Binder substitutions against the co-chaperone DjlA N-terminal domain-containing protein

The target was the co-chaperone DjlA N-terminal domain-containing protein.

Target sequence: MLGKLFGKKGREARAAMQVVQNRDLMQAIVYGAFYVAAADGDIGEDEIKKTEKLIANTPQLKGFGPELSNTMDRAEKDFHDGGHRILRMNAEKELKDLAHSPEEAAIVINVMLTIAEASGDIDEKEMAVLEKSAKLMGLSLKDYL

Starting minibinder sequence: MSEIERKVRRQIAELSALLEEAERLAEEAGSKKGTAVGLVSWSNGEIRADVESGAATEDNKETYSIILAANIKLIRRIIERLKEELAAQ

The predicted pose of the binder on its target:
Amino acid sequence: MLGKLFGKKGREARAAMQVVQNRDLMQAIVYGAFYVAAADGDIGEDEIKKTEKLIANTPQLKGFGPELSNTMDRAEKDFHDGGHRILRMNAEKELKDLAHSPEEAAIVINVMLTIAEASGDIDEKEMAVLEKSAKLMGLSLKDYL
Amino acid sequence: MSEIERKVRRQIAELSALLEEAERLAEEAGSKKGTAVGLVSWSNGEIRADVESGAATEDNKETYSIILAANIKLIRRIIERLKEELAAQ
Repeated sequence: MLGKLFGKKGREARAAMQVVQNRDLMQAIVYGAFYVAAADGDIGEDEIKKTEKLIANTPQLKGFGPELSNTMDRAEKDFHDGGHRILRMNAEKELKDLAHSPEEAAIVINVMLTIAEASGDIDEKEMAVLEKSAKLMGLSLKDYL
Repeated sequence: MSEIERKVRRQIAELSALLEEAERLAEEAGSKKGTAVGLVSWSNGEIRADVESGAATEDNKETYSIILAANIKLIRRIIERLKEELAAQ
């Protein structure tokens, strides 16, 4: 396993930069997805598994490894430990961090729309979550619907 | 025709072409094993969309089909709204 030592300082610098930039985007995607999936205030175990599978197969997240799985586990734990309120609070924090990154914010809102549409027609509660999320990221939801 | 109308018509044309490609990929995925189906995404400030194909596995091809179907519905909705906005001019 320990055969990855070429350019250790260079790889650590690139990995740290990638983790910071990619981590913020990945965290916003994961939390945004669970936020919209739990829009009615609850999410069952089957819906959690469906949401995780959709996130894991999102092409924008290709190249993430264990950090994606760890973030999904954290979002699920936030819901189980603190319910919808804690999940929403952390999701809004992650989304707000993207307010000055319009290309990344666009990726997040597109993934959230995909999750909402994949569970059926987008309902009123999902629309409210999407509208709030777009506003937090400095977007207009109408540009994406 | 105004600059705004020309921009909206260009967006409709670009999204319609993307929709045709996405529908073709969805049809191929339903009839061919191993064909991957990608996601459509938008960039802030411009409507950009990419449809990817790649290798699908038995584990993920159903999920890819669900994702692509959701994106097709979203693209159709955007096109219809742009047409309504153009007609209301």

All structures and changes in binding were computational predictions, not laboratory measurements.

1. N71Y+K73I+L74H+R77D was expected to reduce affinity greatly relative to the starting design. On binder helix 3, Lys73 and Arg77 had formed salt bridges with target Glu117, and Lys73 also with target Asp121. Binder Leu74 had rested against target Leu113 and Glu117, while binder Asn71 hydrogen-bonded to target Thr114. The new design could not be placed reliably. Removing positive charges and adding a carboxylate beside an acidic patch was a plausible cause, though no substitution was tested alone.

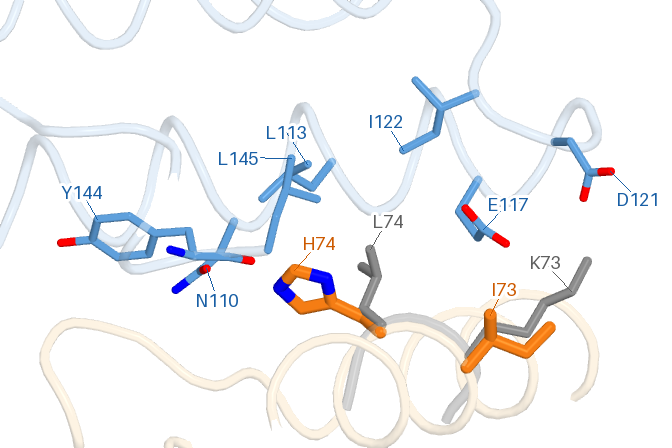
L74H and K73I overlaid on the earlier pose near target Leu113, Glu117 and Asp121, with old side chains gray, new ones orange and target residues blue. Each close-up shows one of several predicted models, with close polar atoms joined by dashes; the description keeps to bonds found in a majority of the models.

2. With V40A+S41F+L74R+R77L, computed binding fell far below that of the starting design. Binder Val40 and Ser41, on helix 2, had only grazed target Gln60 and Asn110, respectively. No dependable complex emerged, but leucine at binder position 77 could not keep the salt bridge to target Glu117, and arginine at 74 may have brought charge against the target's nonpolar Leu113.

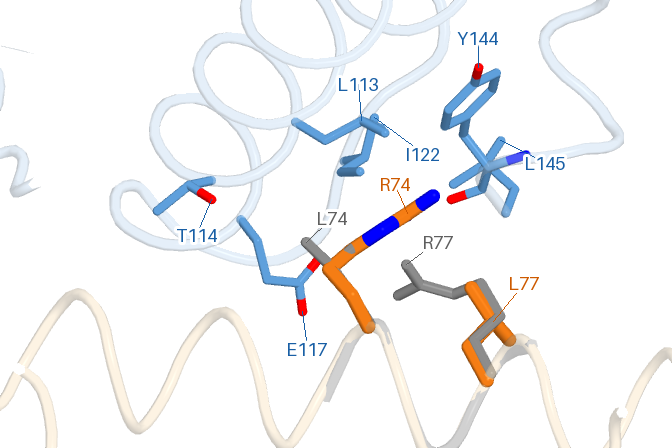
L74R and R77L overlaid on the earlier pose near target Leu113, Thr114 and Glu117.

3. K33R+T35I+R48L+N71Q was expected to enhance affinity, and it became the best design so far. Binder positions 33 and 35 had no lasting target contact before or after, while Leu48 brushed target Ala106 where the arginine had made no steady contact. Binder Gln71 kept only a light touch on target Thr114 in place of the hydrogen bond. The gain may have come from new packing elsewhere, of binder Leu39 against target Val111 and binder Ala70 against target Thr114.

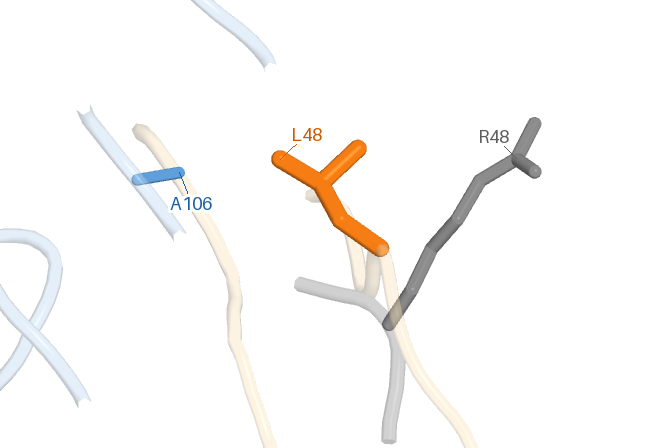
R48L beside target Ala106.

4. Adding W42L+I67V to design 3 was expected to hurt considerably. Binder Trp42 had hydrogen-bonded to the backbone of target Asp143 and, through its own backbone, to target Tyr144. Binder Ile67 had lain against target Leu54. The prediction gave no trustworthy new arrangement, but leucine lacks the indole hydrogen-bond donor and valine has less reach, so either loss could have mattered.

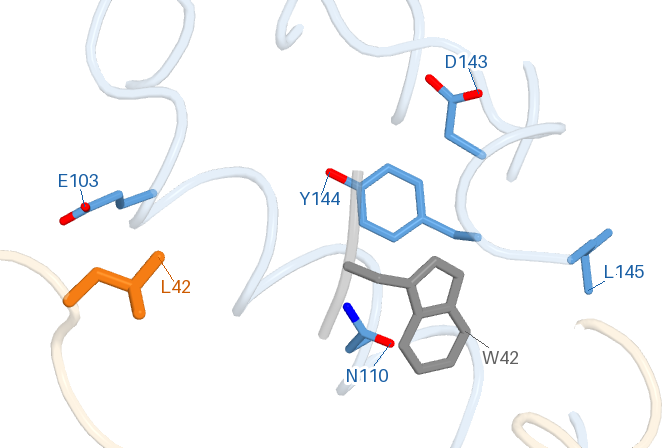
W42L overlaid on the earlier pose near target Asn110, Asp143 and Tyr144.

5. Q71R+L74F sent computed binding sharply down from design 3. Binder Gln71 had lightly touched target Thr114, and binder Leu74 had fitted against target Leu113 and Glu117. The larger side chains may have crowded this target helix, although the new complex was too uncertain to confirm it.

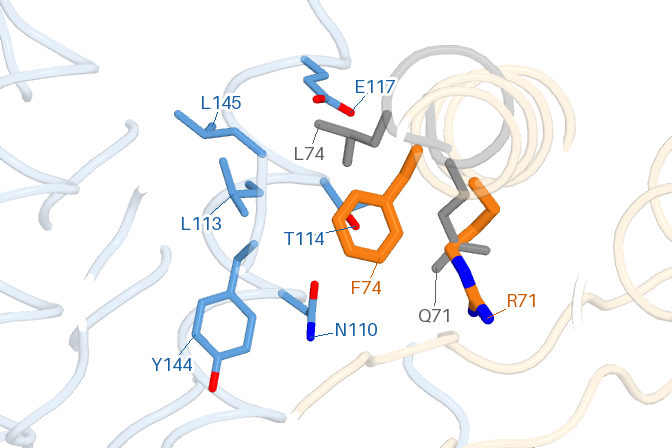
L74F and Q71R with target Leu113, Thr114 and Glu117.

6. Y64A+Q71R was expected to reduce affinity substantially compared with design 3. Trimming binder Tyr64 removed its packing against target Asn57. Binder Arg71 made fuller contact with target Thr114, but binder Lys73 lost its salt bridge to target Glu117, and binder Ile78 left target Tyr144. Closer contact at one site apparently could not make up for losses along the rest of helix 3.

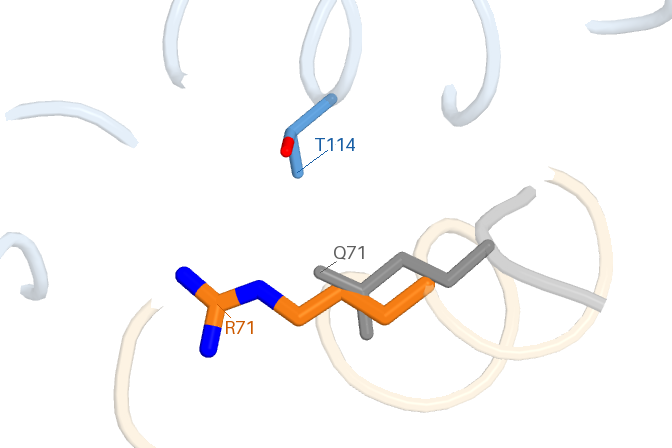
Q71R beside target Thr114.

7. When S41N+K73N was made in design 3, computed binding went down steeply. Binder Ser41 had only skimmed target Ala106 and Asn110, whereas binder Lys73 had paired with target Glu117 and Asp121. A short, neutral asparagine cannot form those salt bridges, which suggested an explanation, but the new design had no reliable placement to inspect.

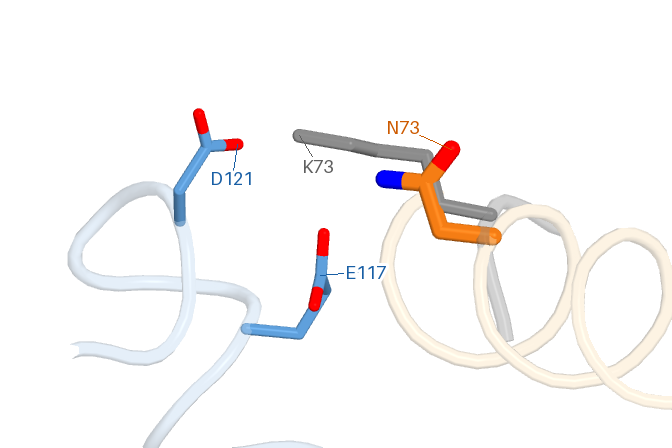
K73N overlaid on the earlier pose near target Glu117 and Asp121.

8. L39I+L48V left computed binding about unchanged, so design 3 was kept. Binder Leu39 had contacted target Thr58 and Val111; in a shifted pose, Ile39 met target Thr114 instead, and binder Val48 lost the faint contact with target Ala106. Binder Glu21 reached target Leu2, while binder Ala70 and Ile78 parted from target Thr114 and Tyr144, respectively. The gains and losses around these conservative substitutions appeared to cancel.

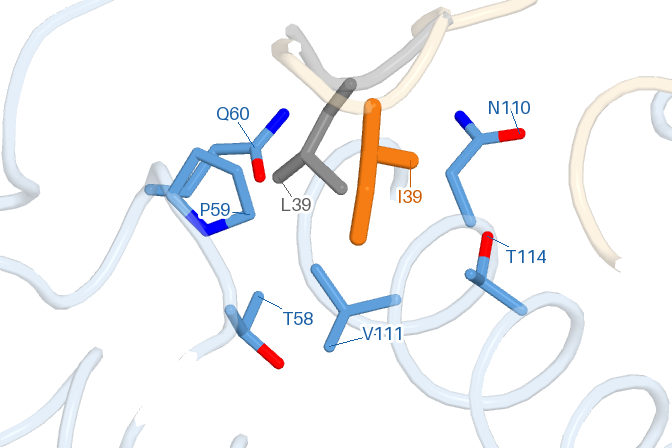
L39I near target Thr58, Val111 and Thr114, with the old binder overlaid on the new pose.

9. L39Y+A70M was expected to hurt relative to design 3. The binder adopted a different pose, with its Tyr39 against target Pro59 instead of Thr58 and Val111. Binder Met70 kept alanine's contacts with target Thr114 and Glu117 but lost Ala118. The added bulk may have been hard to accommodate in the earlier orientation.

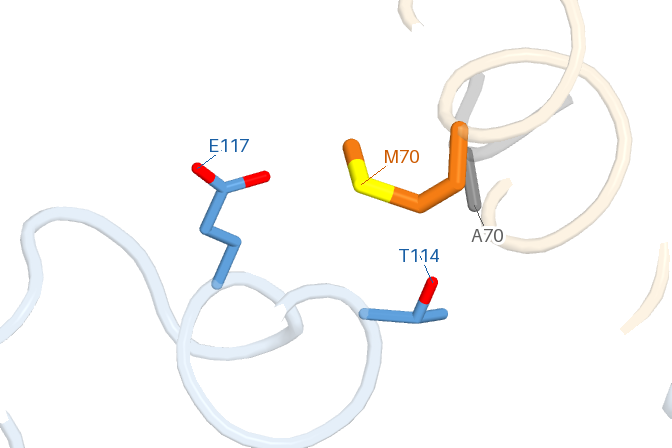
A70M near target Thr114 and Glu117, with the old binder overlaid on the new pose.

10. A17S+S43A was expected to enhance affinity greatly over design 3, and it became the best design so far. Binder position 17, on helix 1, had no steady target contact in either form. Binder Ser43 had lain against target Tyr144, whereas Ala43 just reached target Pro59 in a shifted pose. Binder Lys32 and Arg33 now met target Asp143, and Arg33 hydrogen-bonded to the backbone of target Lys142. Binder Leu39 left target Val111, and binder Leu74 left target Leu113 and Glu117. The benefit probably came from this reseating, since the substituted residues' own contacts explained little.

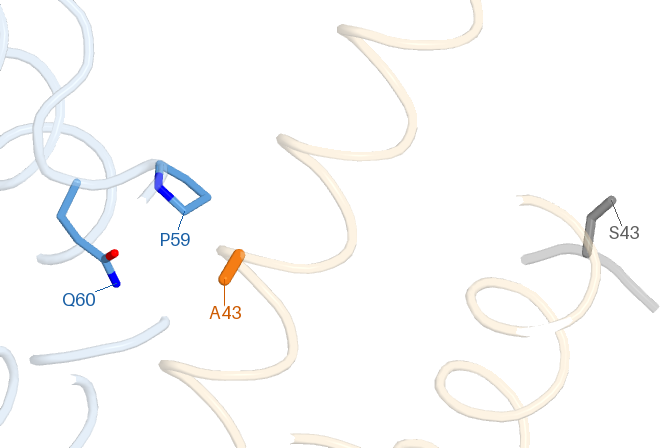
S43A near target Pro59 and Gln60, with the old binder overlaid on the new pose.

11. With R33G+A70Y+K73R+L74F, computed binding dropped far below design 10. Glycine removed binder Arg33's hydrogen bonds to the backbone of target Lys142 and Leu145. Binder Arg73, though still positive, lost lysine's salt bridge to target Glu117. Binder Tyr70 kept target Thr114 and Glu117 but not Ala118, and binder position 74 moved from target Leu145 to Tyr144. As the pose shifted, binder Lys32, Ile35 and Ala36 also released the target's C-terminal residues, suggesting that helix 2 had lost an anchor.

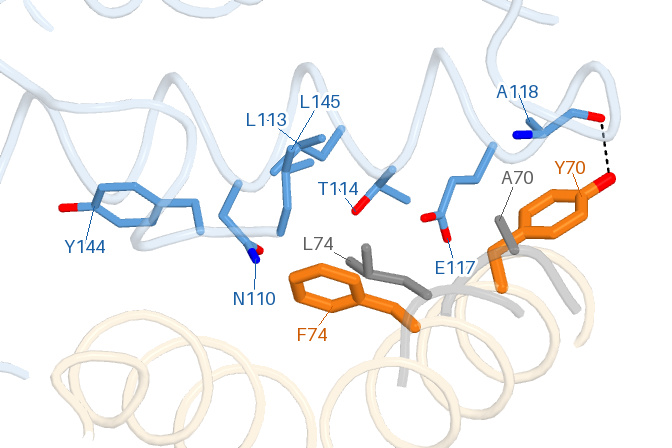
A70Y and L74F with target Thr114, Glu117, Tyr144 and Leu145.

12. A43S+D50R was expected to hurt design 10 badly. In a different pose, the restored binder Ser43 hydrogen-bonded to target Asp143 instead of grazing Pro59, and binder position 50 exchanged a marginal contact with target Lys62 for one with Met17. This fitted the idea that alanine at 43 favored the seating of design 10, although D50R prevented a clean test.

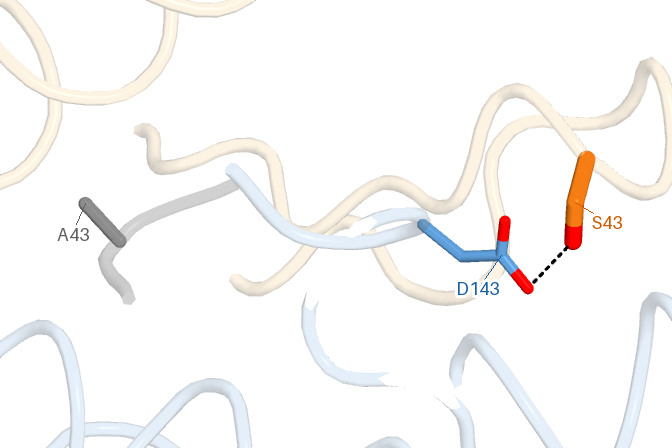
A43S beside target Asp143, with the old binder overlaid on the new pose.

13. After D59R+I78T, computed binding was much lower than for design 10. Binder Asp59 had made no stable target contact, while binder Ile78 had nestled against target Leu145. The smaller, polar threonine may have weakened that hydrophobic contact, but without a credible new complex, an effect of the charge reversal could not be excluded.

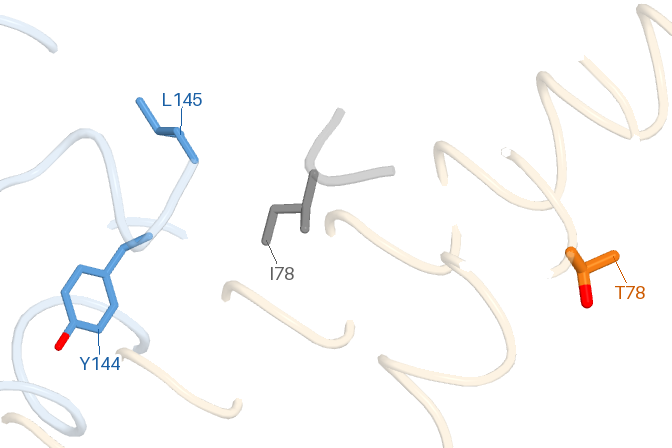
I78T overlaid on the earlier pose near target Tyr144 and Leu145.

14. Y64S+A70H was expected to reduce affinity markedly from design 10. Binder Ser64 lost tyrosine's contact with target Asn57. Binder His70 gained target Leu113 and a hydrogen bond to Glu117, but gave up Ala118. The pose shifted, and despite new packing by binder Leu39, Ala43 and Leu74, binder Lys32 and Arg33 left target Asp143, with Arg33 also losing its bond to target Lys142. The local gains seemingly did not offset these losses.

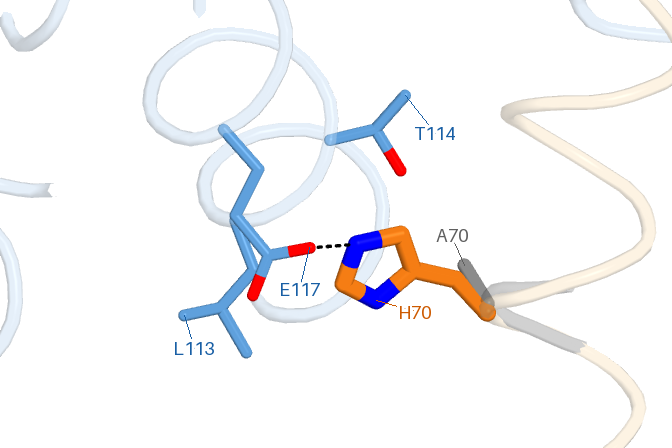
A70H near target Leu113, Thr114 and Glu117, with the old binder overlaid on the new pose.

15. E46P+N60Y+A70G+I78V took computed binding far down from design 10. The binder sat differently, with its positions 46 and 78 no longer holding target Pro59 and Leu145, respectively. Binder Tyr60 leaned on target Lys53 in place of asparagine's hydrogen bond to Asn57, and binder Gly70 retained only a slight touch on target Thr114. Proline and glycine both tend to destabilize helices, which may have added to the damage.

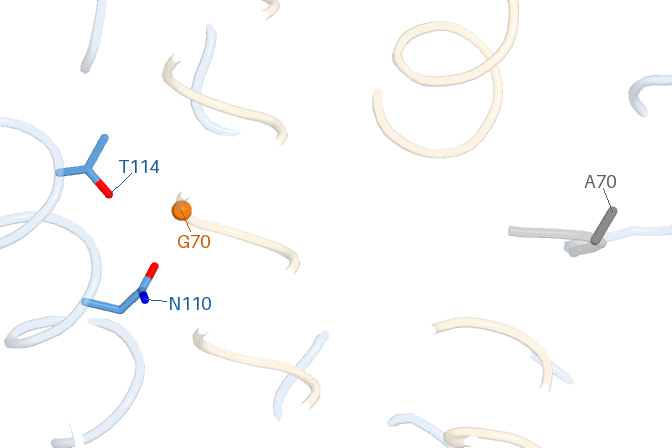
A70G near target Asn110 and Thr114, with the old binder overlaid on the new pose.

16. Introducing I35F+W42V into design 10 was expected to hurt severely. Binder Phe35 lost isoleucine's contact with target Tyr144. Binder Trp42 had spanned target Arg14, Pro59 and Gln60, whereas Val42 made only a backbone hydrogen bond to target Asn110, probably being too small to cover that surface. In the shifted pose, binder Leu39, Ala43 and Asn44 found new contacts, but binder Lys32 and Arg33 came away from target Asp143.

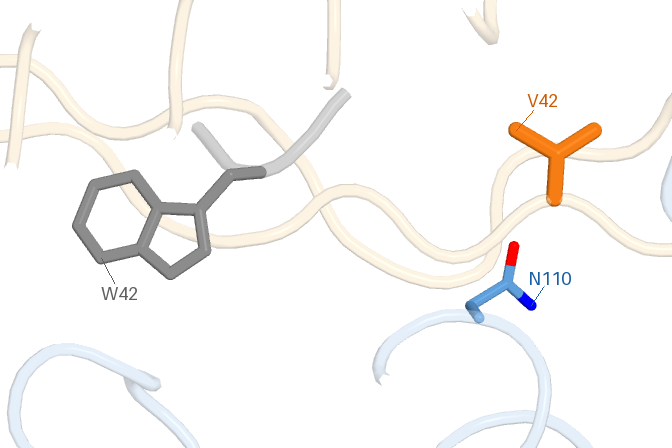
W42V beside target Asn110, with the old binder overlaid on the new pose.

17. I35A+A36Q+Y64R+I78V was expected to reduce affinity greatly against design 10. Binder positions 35 and 36 both lost target Tyr144, and binder Arg64 scarcely reached target Asn57, although binder Val78 still met target Leu145. The pose shifted, bringing binder Leu39 onto target Thr58, Val111 and Thr114 while binder Arg33 let go of target Lys142 and Asp143. A poorer fit around the target's Tyr144 ring may have loosened this end of helix 2.

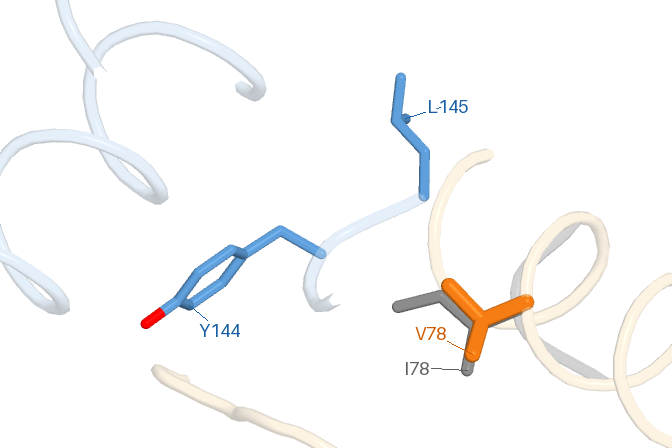
I78V with target Tyr144 and Leu145.

Design 10 was the best overall, carrying K33R+T35I+R48L+N71Q and then A17S+S43A. Its computed binding was far above that of the starting design, and its interface was predicted with confidence.

Final sequence: MSEIERKVRRQIAELSSLLEEAERLAEEAGSKRGIAVGLVSWANGEILADVESGAATEDNKETYSIILAAQIKLIRRIIERLKEELAAQ

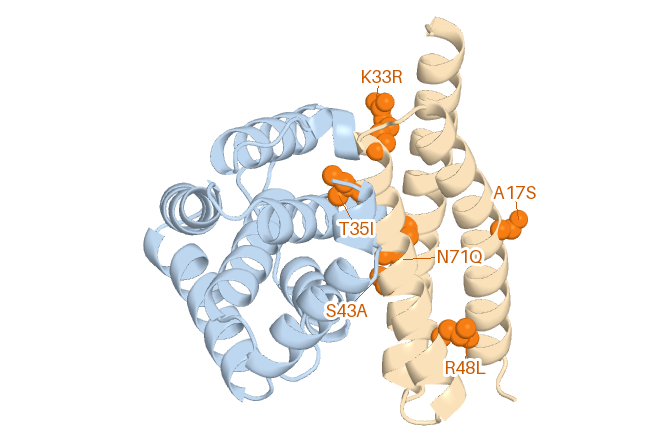
The whole final complex, with the target pale blue, the binder pale orange and side chains that differ from the start shown as orange spheres.

The predictions favored a binder that held the target with helices 2 and 3. Because substitutions always came in groups, the preferences at single positions remained inferences. On binder helix 2, they favored Lys32 and Arg33 beside target Asp143, with the arginine donating hydrogen bonds to the target's C-terminal backbone, and nonpolar Ile35 and Ala36 against target Tyr144. Further along, they favored aliphatic Leu39 against target Ala106, Ile107 and Asn110, the broad Trp42 ring across target Arg14, Pro59 and Gln60, and a small alanine at 43.

On binder helix 3, the predictions favored positive Lys73 and Arg77 facing target Glu117, and aliphatic Leu74 and Ile78 on target Leu145. Binder Asn60, Thr63, Tyr64, Ile66 and Ile67 covered the patch around target Leu54 and Asn57 with a mix of hydrogen bonding and packing. Alanine appeared to suit binder position 70, where designs with larger residues or glycine all fared worse. The predictions argued against removing the charges facing target Glu117, replacing binder Trp42 or Tyr64, putting polar or aromatic residues at binder position 74, and gaining a local contact at the expense of the hold on the target's C-terminus.